Biochemist: The target is a bacterial PBP family phospholipid-binding protein.

Target sequence: MKEMEIISPSFINNGYMPKKHTGFDVDISPEFQLLNLSDNVVSIAIIMDDLDIPLRKALNHWLIWNIPKTDKIPENIPYGSSVSLLNNAIQGVAYGRNRYRGPKQPVFVRNTHRYIFNFYALDCFLNLDSHAKKKDLIETMSGHIIQQGSITGKYKR

Starting minibinder sequence: MSPAKREMLTDQLLDSIADFNVYVKIFKDVSNLYGKTAKEYKKGSKKAKEMLPKLAKTIRMIVAELKKINARIQELKALLAQ

Predicted complex (target, then binder):
């Protein structure tokens, strides 16, 4: 089975993210394209993390799940716990909000931060409400993941 | 104040509170590391001697950022109270 591949028109894997996807500008989510999706996929989930926060393994910046099977994730997913344009896909609590929050490194952090977007192709829709955090989503997805893929964007203040 | 402006200011306030809470967690982590490093320094660790000034500088910068975020929170609360 081919691995699911994730690409974006906004940046290449391990490349720099445009400013529009950051808290230093309009802070909109990137567009993504999913390649090699299996016929058995029912829904998509995304977990975005900052991998380079001091003294932490990762800082979660975005959680979204129950996106119906699709090979394209649109740019600028609206804020809120329910995303009507994605058939009421659910955004969980990430970085204290139910929305995408892009790079926003503090002024005292000048190193490049890596932001990984992990994509999970699932065999079902999840029964998990919008109060869920990263741990809850990972636990609920267990046993339902058909394919997994990722793309990493970098940003330096 | 228009309903749209109130919604925008409320969103900014919630973002700032979320930022503050994240920086408090980072502050606690770095402060804990400072304490552990200070113990290693007292045991004669040369590595700890080099690390302590860097950790102290990081703590001061985090505190400065927390003060800026708190000031913004107070400003937003004042605007929303008008």
């Amino acid at each position: 089975m081919k691995e699911m591949e994730i690409i974006s028109p906004s940046f290449i894997n391990n490349g720099y993210m445009p400013k529009k996807h950051t808290g230093f500008d309009v802070d909109i989510s990137p567009e993504f394209q999913l390649l090699n999706l299996s016929d058995n996929v029912v829904s998509i989930a995304i977990i975005m993390d900052d991998l380079d926060i001091p003294l932490r393994k990762a800082l979660n910046h975005w959680l979204i799940w129950n996106i119906p099977k699709t090979d394209k994730i649109p740019e600028n997913i609206p804020y809120g716990s329910s995303v009507s344009l994605l058939n009421n896909a659910i955004q969980g609590v990430a970085y204290g909000r139910n929305r995408y929050r892009g790079p926003k490194q503090p002024v005292f952090v000048r190193n490049t931060h890596r932001y990984i977007f992990n994509f999970y192709a699932l065999d079902c829709f999840l029964n998990l409400d919008s109060h869920a955090k990263k741990k809850d989503l990972i636990e609920t997805m267990s046993g339902h993941i058909i394919q997994q893929g990722s793309i990493t964007g970098k940003y330096k203040r | 104040m228009s309903p749209a402006k109130r919604e925008m200011l409320t969103d900014q306030l919630l973002d700032s509170i979320a930022d503050f809470n994240v920086y408090v967690k980072i502050f606690k982590d770095v402060s804990n590391l400072y304490g552990k490093t200070a113990k290693e320094y007292k045991k004669g660790s040369k590595k700890a001697k080099e690390m302590l000034p860097k950790l102290a500088k990081t703590i001061r910068m985090i505190v400065a950022e927390l003060k800026k975020i708190n000031a913004r929170i107070q400003e937003l609360k004042a605007l929303l109270a008008q």

Structural biologist: All structures and binding outcomes here are computed predictions, with no measurements behind them.

Biochemist: The first candidate makes R60->K and M61->Q in the binder's second helix. R60 has no steady target contact, while M61 rests against target F108. Does predicted binding rise?

Structural biologist: No, it stays about flat, so the starting design remains the baseline. K60 finds no lasting partner either, and Q61 still meets F108, which probably explains the tolerance.

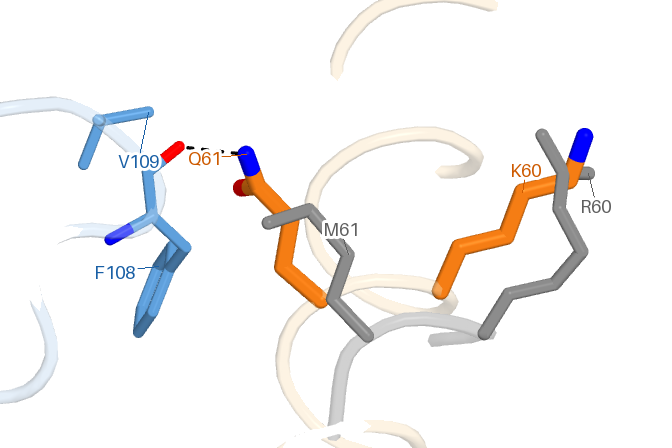
Binder M61->Q and R60->K near target F108 and V109, with old side chains gray, new ones orange and target residues blue. These views use one predicted model apiece and draw its polar contacts as dashes; only those that persist from model to model count as bonds in the text.

Biochemist: In the binder's first helix, L14 lies against target R97. Is L14->D predicted to be better, worse or the same as the baseline?

Structural biologist: About the same. Aspartate still touches R97 but makes no salt bridge, so its negative charge apparently goes unused.

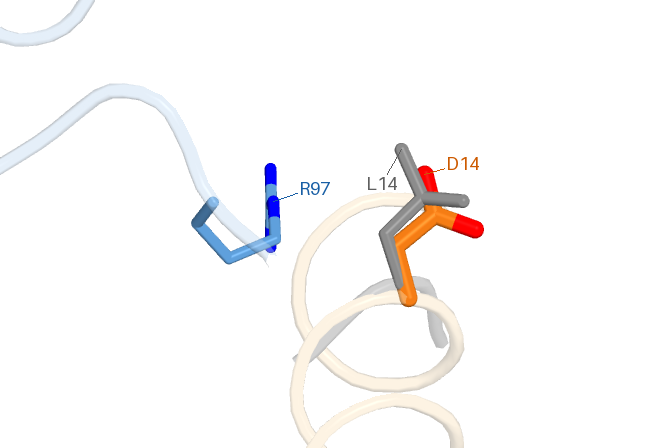
Binder L14->D beside target R97.

Biochemist: Binder D19, in the same helix, forms salt bridges with target R101 and K104. Is modelled binding better after D19->M, or not?

Structural biologist: It's worse. This candidate cannot be placed reliably on the target, so its contacts are unknown. The likely cost is losing the carboxylate that pairs with those positive side chains.

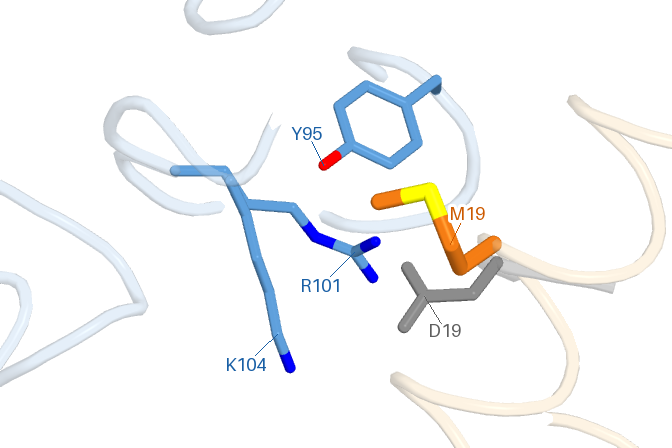
Binder D19->M with target Y95, R101 and K104.

Biochemist: Binder A18 sits against target G96, and binder M61 against target F108. Is combining A18->N with M61->Y a predicted improvement?

Structural biologist: No, it's a step backward, with no trustworthy bound arrangement. Asparagine may crowd the close approach to G96, but the tyrosine could also be responsible.

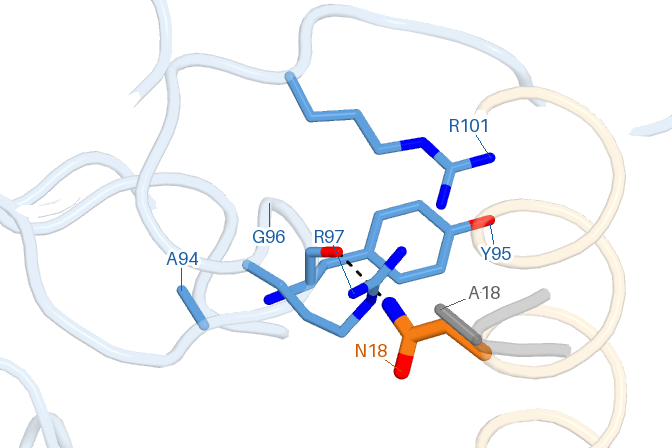
Binder A18->N with target A94, Y95, G96, R97 and R101.

Biochemist: Take M61->Q alone, replacing the binder methionine that touches target F108. Is that an upgrade or a downgrade for expected binding?

Structural biologist: Neither, it's a sideways move. Glutamine keeps the contact, perhaps because its methylene groups can lie against the ring much as methionine's do.

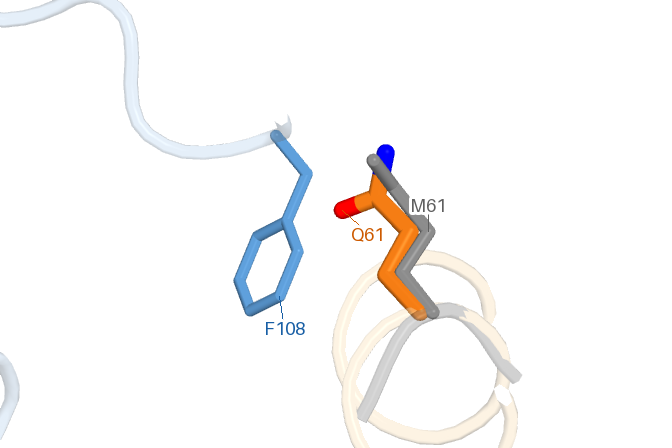
Binder M61->Q beside target F108.

Biochemist: L14->W puts a large aromatic where the binder's leucine meets target R97. Is computed binding increased, decreased or unchanged?

Structural biologist: Essentially unchanged. Tryptophan leans on R97 too. With leucine, aspartate and tryptophan faring alike, this position seems to care little about size or charge.

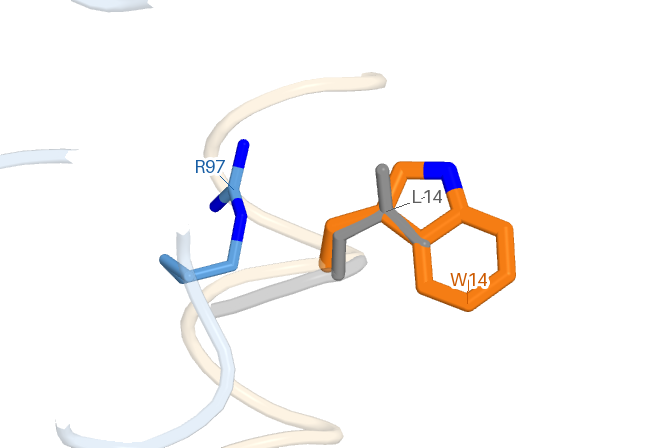
Binder L14->W beside target R97.

Biochemist: E65, in the binder's second helix, touches target F108. Does predicted binding rise after E65->D?

Structural biologist: No, it stays level. The shorter acid forms a salt bridge with target R157. Binder D15 gains a backbone hydrogen bond with target R101, while binder D19 presses against target K104 and binder Y23 hydrogen-bonds to that lysine's backbone. However, binder V30 and M61 lose contact with target L55 and F108, respectively, so gains and losses may cancel.

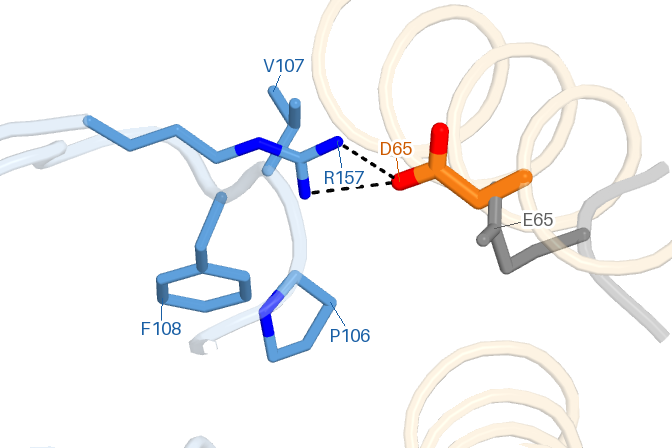
Binder E65->D with target P106, V107, F108 and R157.

Biochemist: A18->Q lengthens the small binder side chain facing target G96. Is the prediction better, worse or the same?

Structural biologist: Worse. Glutamine contacts target Y95 and hydrogen-bonds to target R97, R101 and the backbone of A94 and Y95. Binder D19 also gains a hydrogen bond to Y95. Yet the salt bridges from binder D11 to target R97 and from binder D19 to target K104 disappear. Accommodating a larger residue here seems to cost more than its hydrogen bonds repay.

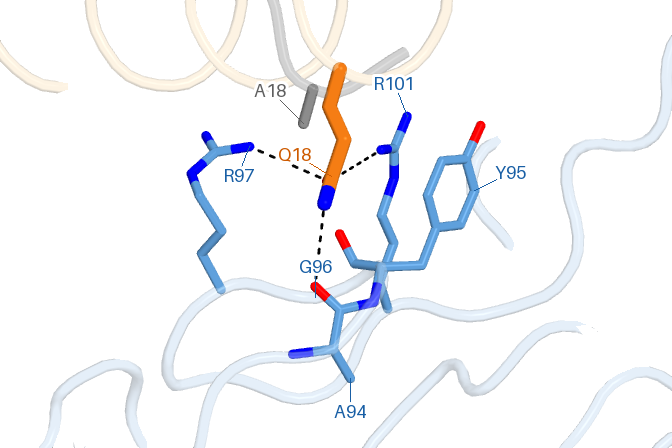
Binder A18->Q with target A94, Y95, G96, R97 and R101.

Biochemist: E65->K reverses the charge of the binder residue lying against target F108. Is it a modelled improvement?

Structural biologist: No, it's on par. Lysine makes no persistent target contact, suggesting that position 65 contributes little. The baseline is still the starting design.

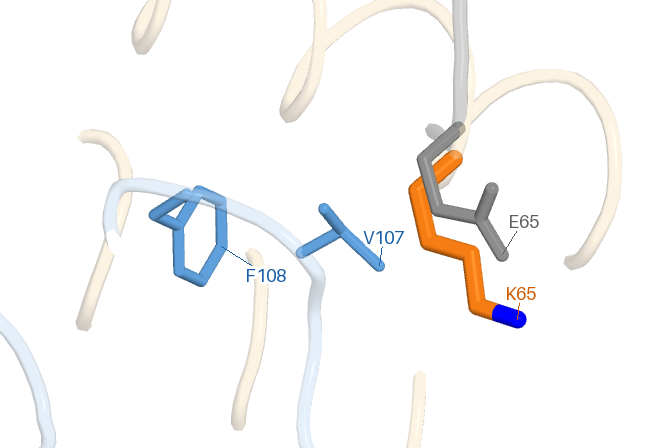
Binder E65->K near target V107 and F108.

Biochemist: This candidate pairs D11->N with I26->F in the binder's first helix. D11 has a salt bridge and a backbone hydrogen bond with target R97, and I26 touches target I53. Upgrade or downgrade?

Structural biologist: A predicted upgrade, and both substitutions enter the baseline. N11 hydrogen-bonds to R97 and rests on target Y79. F26 spans target I53, P106 and F108, although binder V30 loses its packing against target L55. The ring plausibly covers this nonpolar patch more fully, but this candidate alone cannot divide the credit.

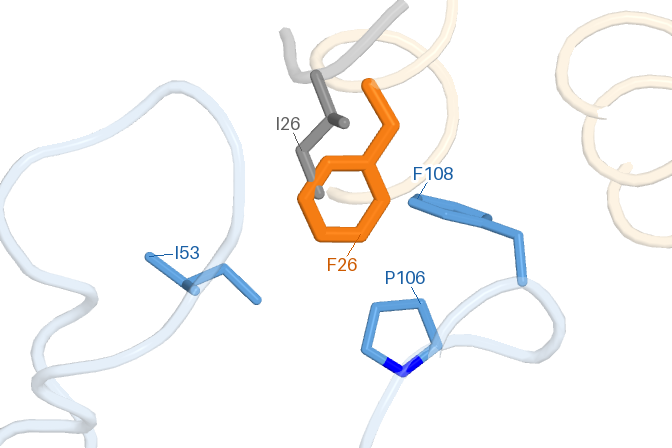
Binder I26->F with target I53, P106 and F108.

Biochemist: Binder D15, in the first helix, forms salt bridges with target R97 and R99 and touches target R101. How would you classify the effect of D15->E?

Structural biologist: Predicted binding is decreased, and the binder shifts. Glutamate keeps the R99 bridge, but only touches R97 and hydrogen-bonds to its backbone. Binder A18 leaves target G96. Binder N11 now hydrogen-bonds to target Y79 and N98, and simply rests against R97. An extra methylene apparently spoils the spacing, even with the charge preserved.

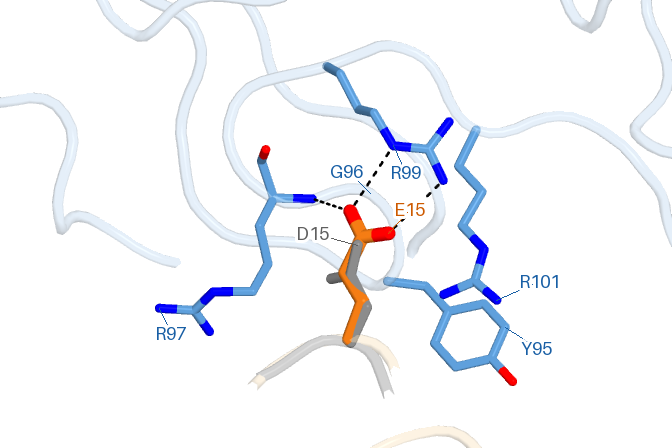
Binder D15->E with target Y95, G96, R97, R99 and R101, the old binder overlaid on the new pose.

Biochemist: Binder S31, further along that helix, has no regular partner on the target. Is expected binding better after S31->A, or not?

Structural biologist: Not better, about unchanged. Alanine has no partner either, which probably explains the indifference. Binder A18 picks up a contact with target R97 without evident benefit.

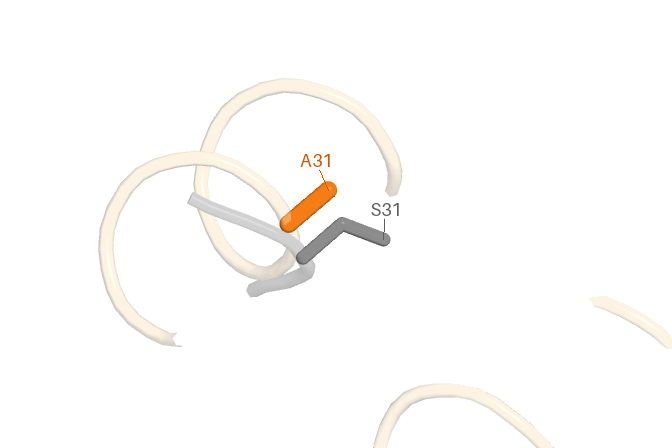
Binder S31->A, with no target residue close enough to draw.

Biochemist: D19->Y replaces the binder acid that pairs with target R101 and K104. Is it an improvement over the baseline?

Structural biologist: No, it's a large predicted step backward. Tyrosine lies against target Y95 and K104, but the salt bridges are gone. Together with the methionine result, this suggests that the site needs a negative charge and that neutral bulk cannot compensate.

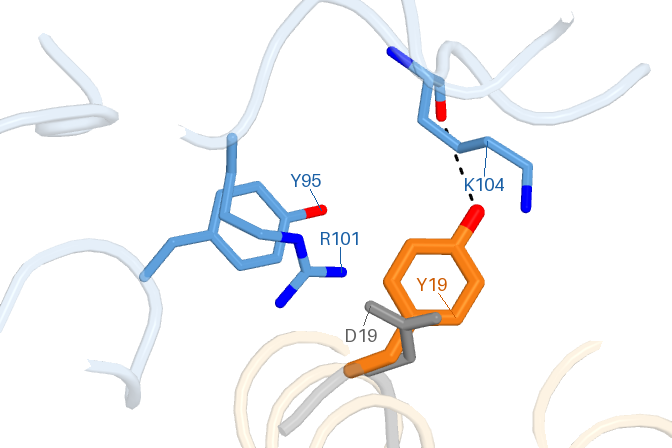
Binder D19->Y with target Y95, R101 and K104.

Biochemist: Binder F26 reaches target I53, P106 and F108. Is F26->L an upgrade or a downgrade?

Structural biologist: A downgrade in modelled binding. Leucine retains only F108, and binder V30 settling back onto target L55 doesn't make up the difference. Since binder N11 is unchanged, this supports a contribution from the ring itself, which seems to span a patch that neither leucine nor isoleucine covers.

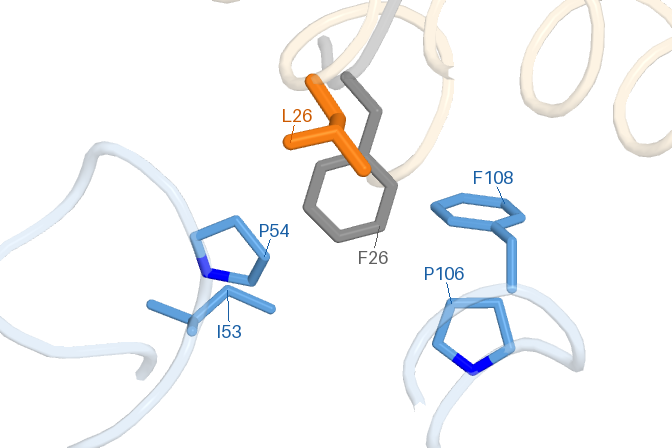
Binder F26->L with target I53, P54, P106 and F108.

Biochemist: Binder N11 touches target Y79 and hydrogen-bonds to target R97. Does N11->W leave computed binding increased, decreased or unchanged?

Structural biologist: Roughly unchanged, so asparagine stays. Tryptophan contacts target Y79, G80 and R99. Binder D19 trades its bridge to target K104 for a hydrogen bond to target Y95, binder D15 loses its bridge to R97, and binder A18 parts from target G96. The added packing may just offset those losses.

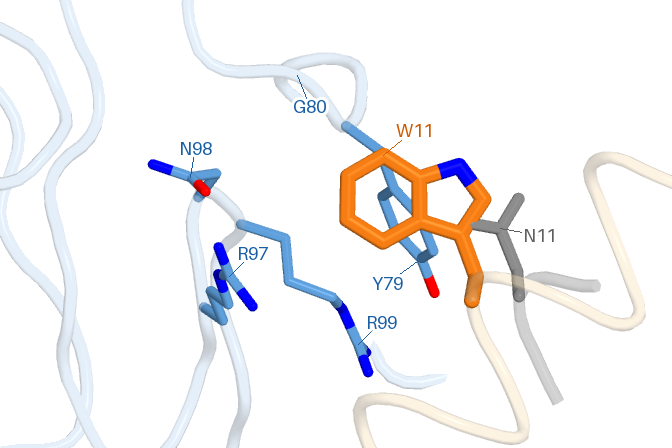
Binder N11->W with target Y79, G80, R97, N98 and R99.

Biochemist: K25, in the binder's first helix, only grazes target R56. Does predicted binding rise after K25->M?

Structural biologist: Yes, it rises, and M25 joins the baseline. Methionine settles against R56. It probably helps by removing a positive charge near the arginine while offering a flexible, nonpolar surface for that side chain to rest on.

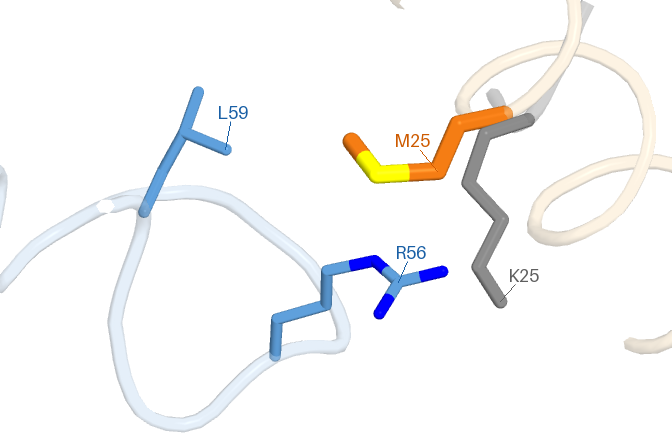
Binder K25->M with target R56 and L59.

Biochemist: Binder V30, on the same helix, now makes only glancing contact with target L55. Is V30->F better, worse or the same?

Structural biologist: Better in the predictions, so F30 is carried forward. Its ring reaches target P54, L55 and F108, likely burying nonpolar surface that valine is too short to cover.

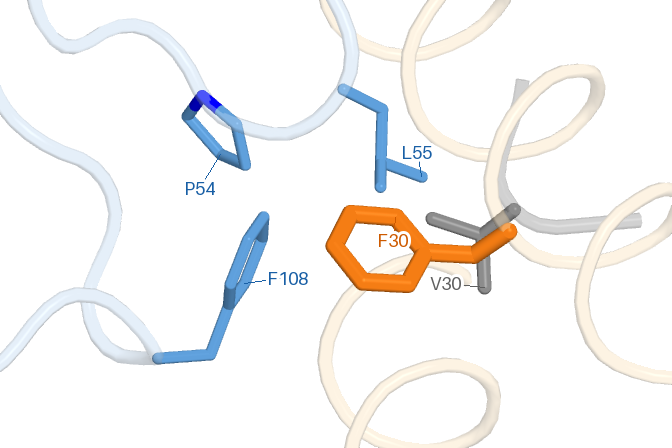
Binder V30->F with target P54, L55 and F108.

Biochemist: Binder V22, midway along the first helix, rests against target Y95. Is modelled binding better after V22->L, or not?

Structural biologist: Not better, about the same, so valine stays. Leucine keeps Y95 and adds target L59, while binder D19 gains a hydrogen bond to Y95. The contacts don't explain why no advantage follows.

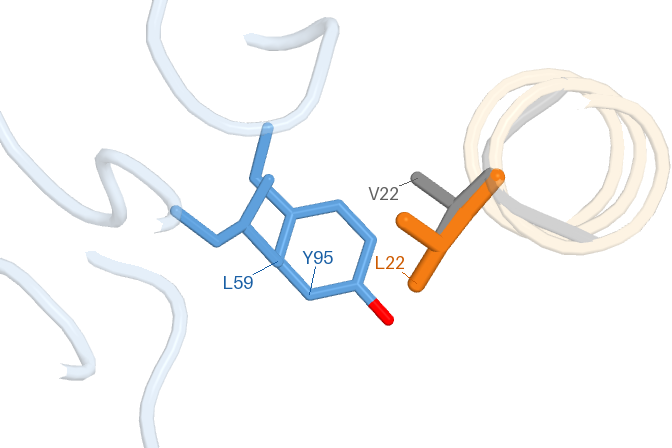
Binder V22->L with target L59 and Y95.

Biochemist: Which design comes out best overall?

Structural biologist: The one carrying D11->N, K25->M, I26->F and V30->F. It is predicted to bind far better than the start, with a confidently modelled interface.

Its sequence is: MSPAKREMLTNQLLDSIADFNVYVMFFKDFSNLYGKTAKEYKKGSKKAKEMLPKLAKTIRMIVAELKKINARIQELKALLAQ

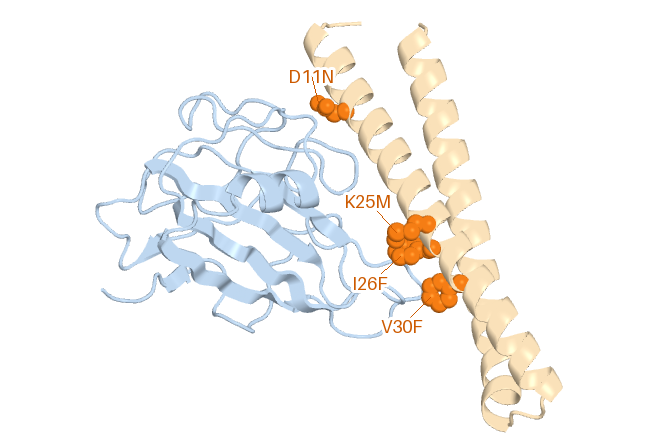
The final complex, with the target pale blue, the binder pale orange and side chains that differ from the start as orange spheres.

Biochemist: What does this target want from a binder?

Structural biologist: The predictions favor a first helix with an acidic stretch followed by a largely nonpolar one. Binder D15 pairs with target R97 and R99, and binder D19 with target R101 and K104. Between them, a small alanine at 18 suits the approach to target G96.

Further along, they favor phenylalanines at binder positions 26 and 30, covering target I53, P54, L55, P106 and F108, and methionine over lysine at 25, beside target R56. Binder V22, Y23, D29 and L33 add contacts, and the second helix brings T58, M61 and I62 against target F108. Of those, only 22 and 61 are varied, so the others' importance is uncertain. Binder positions 11, 14, 31, 60 and 65 appear tolerant.

The predictions argue against lengthening the binder's acid at 15, enlarging 18, replacing the charge at 19 or shrinking the ring at 26. Extra contacts are not expected to help when they come at the expense of the central salt bridges.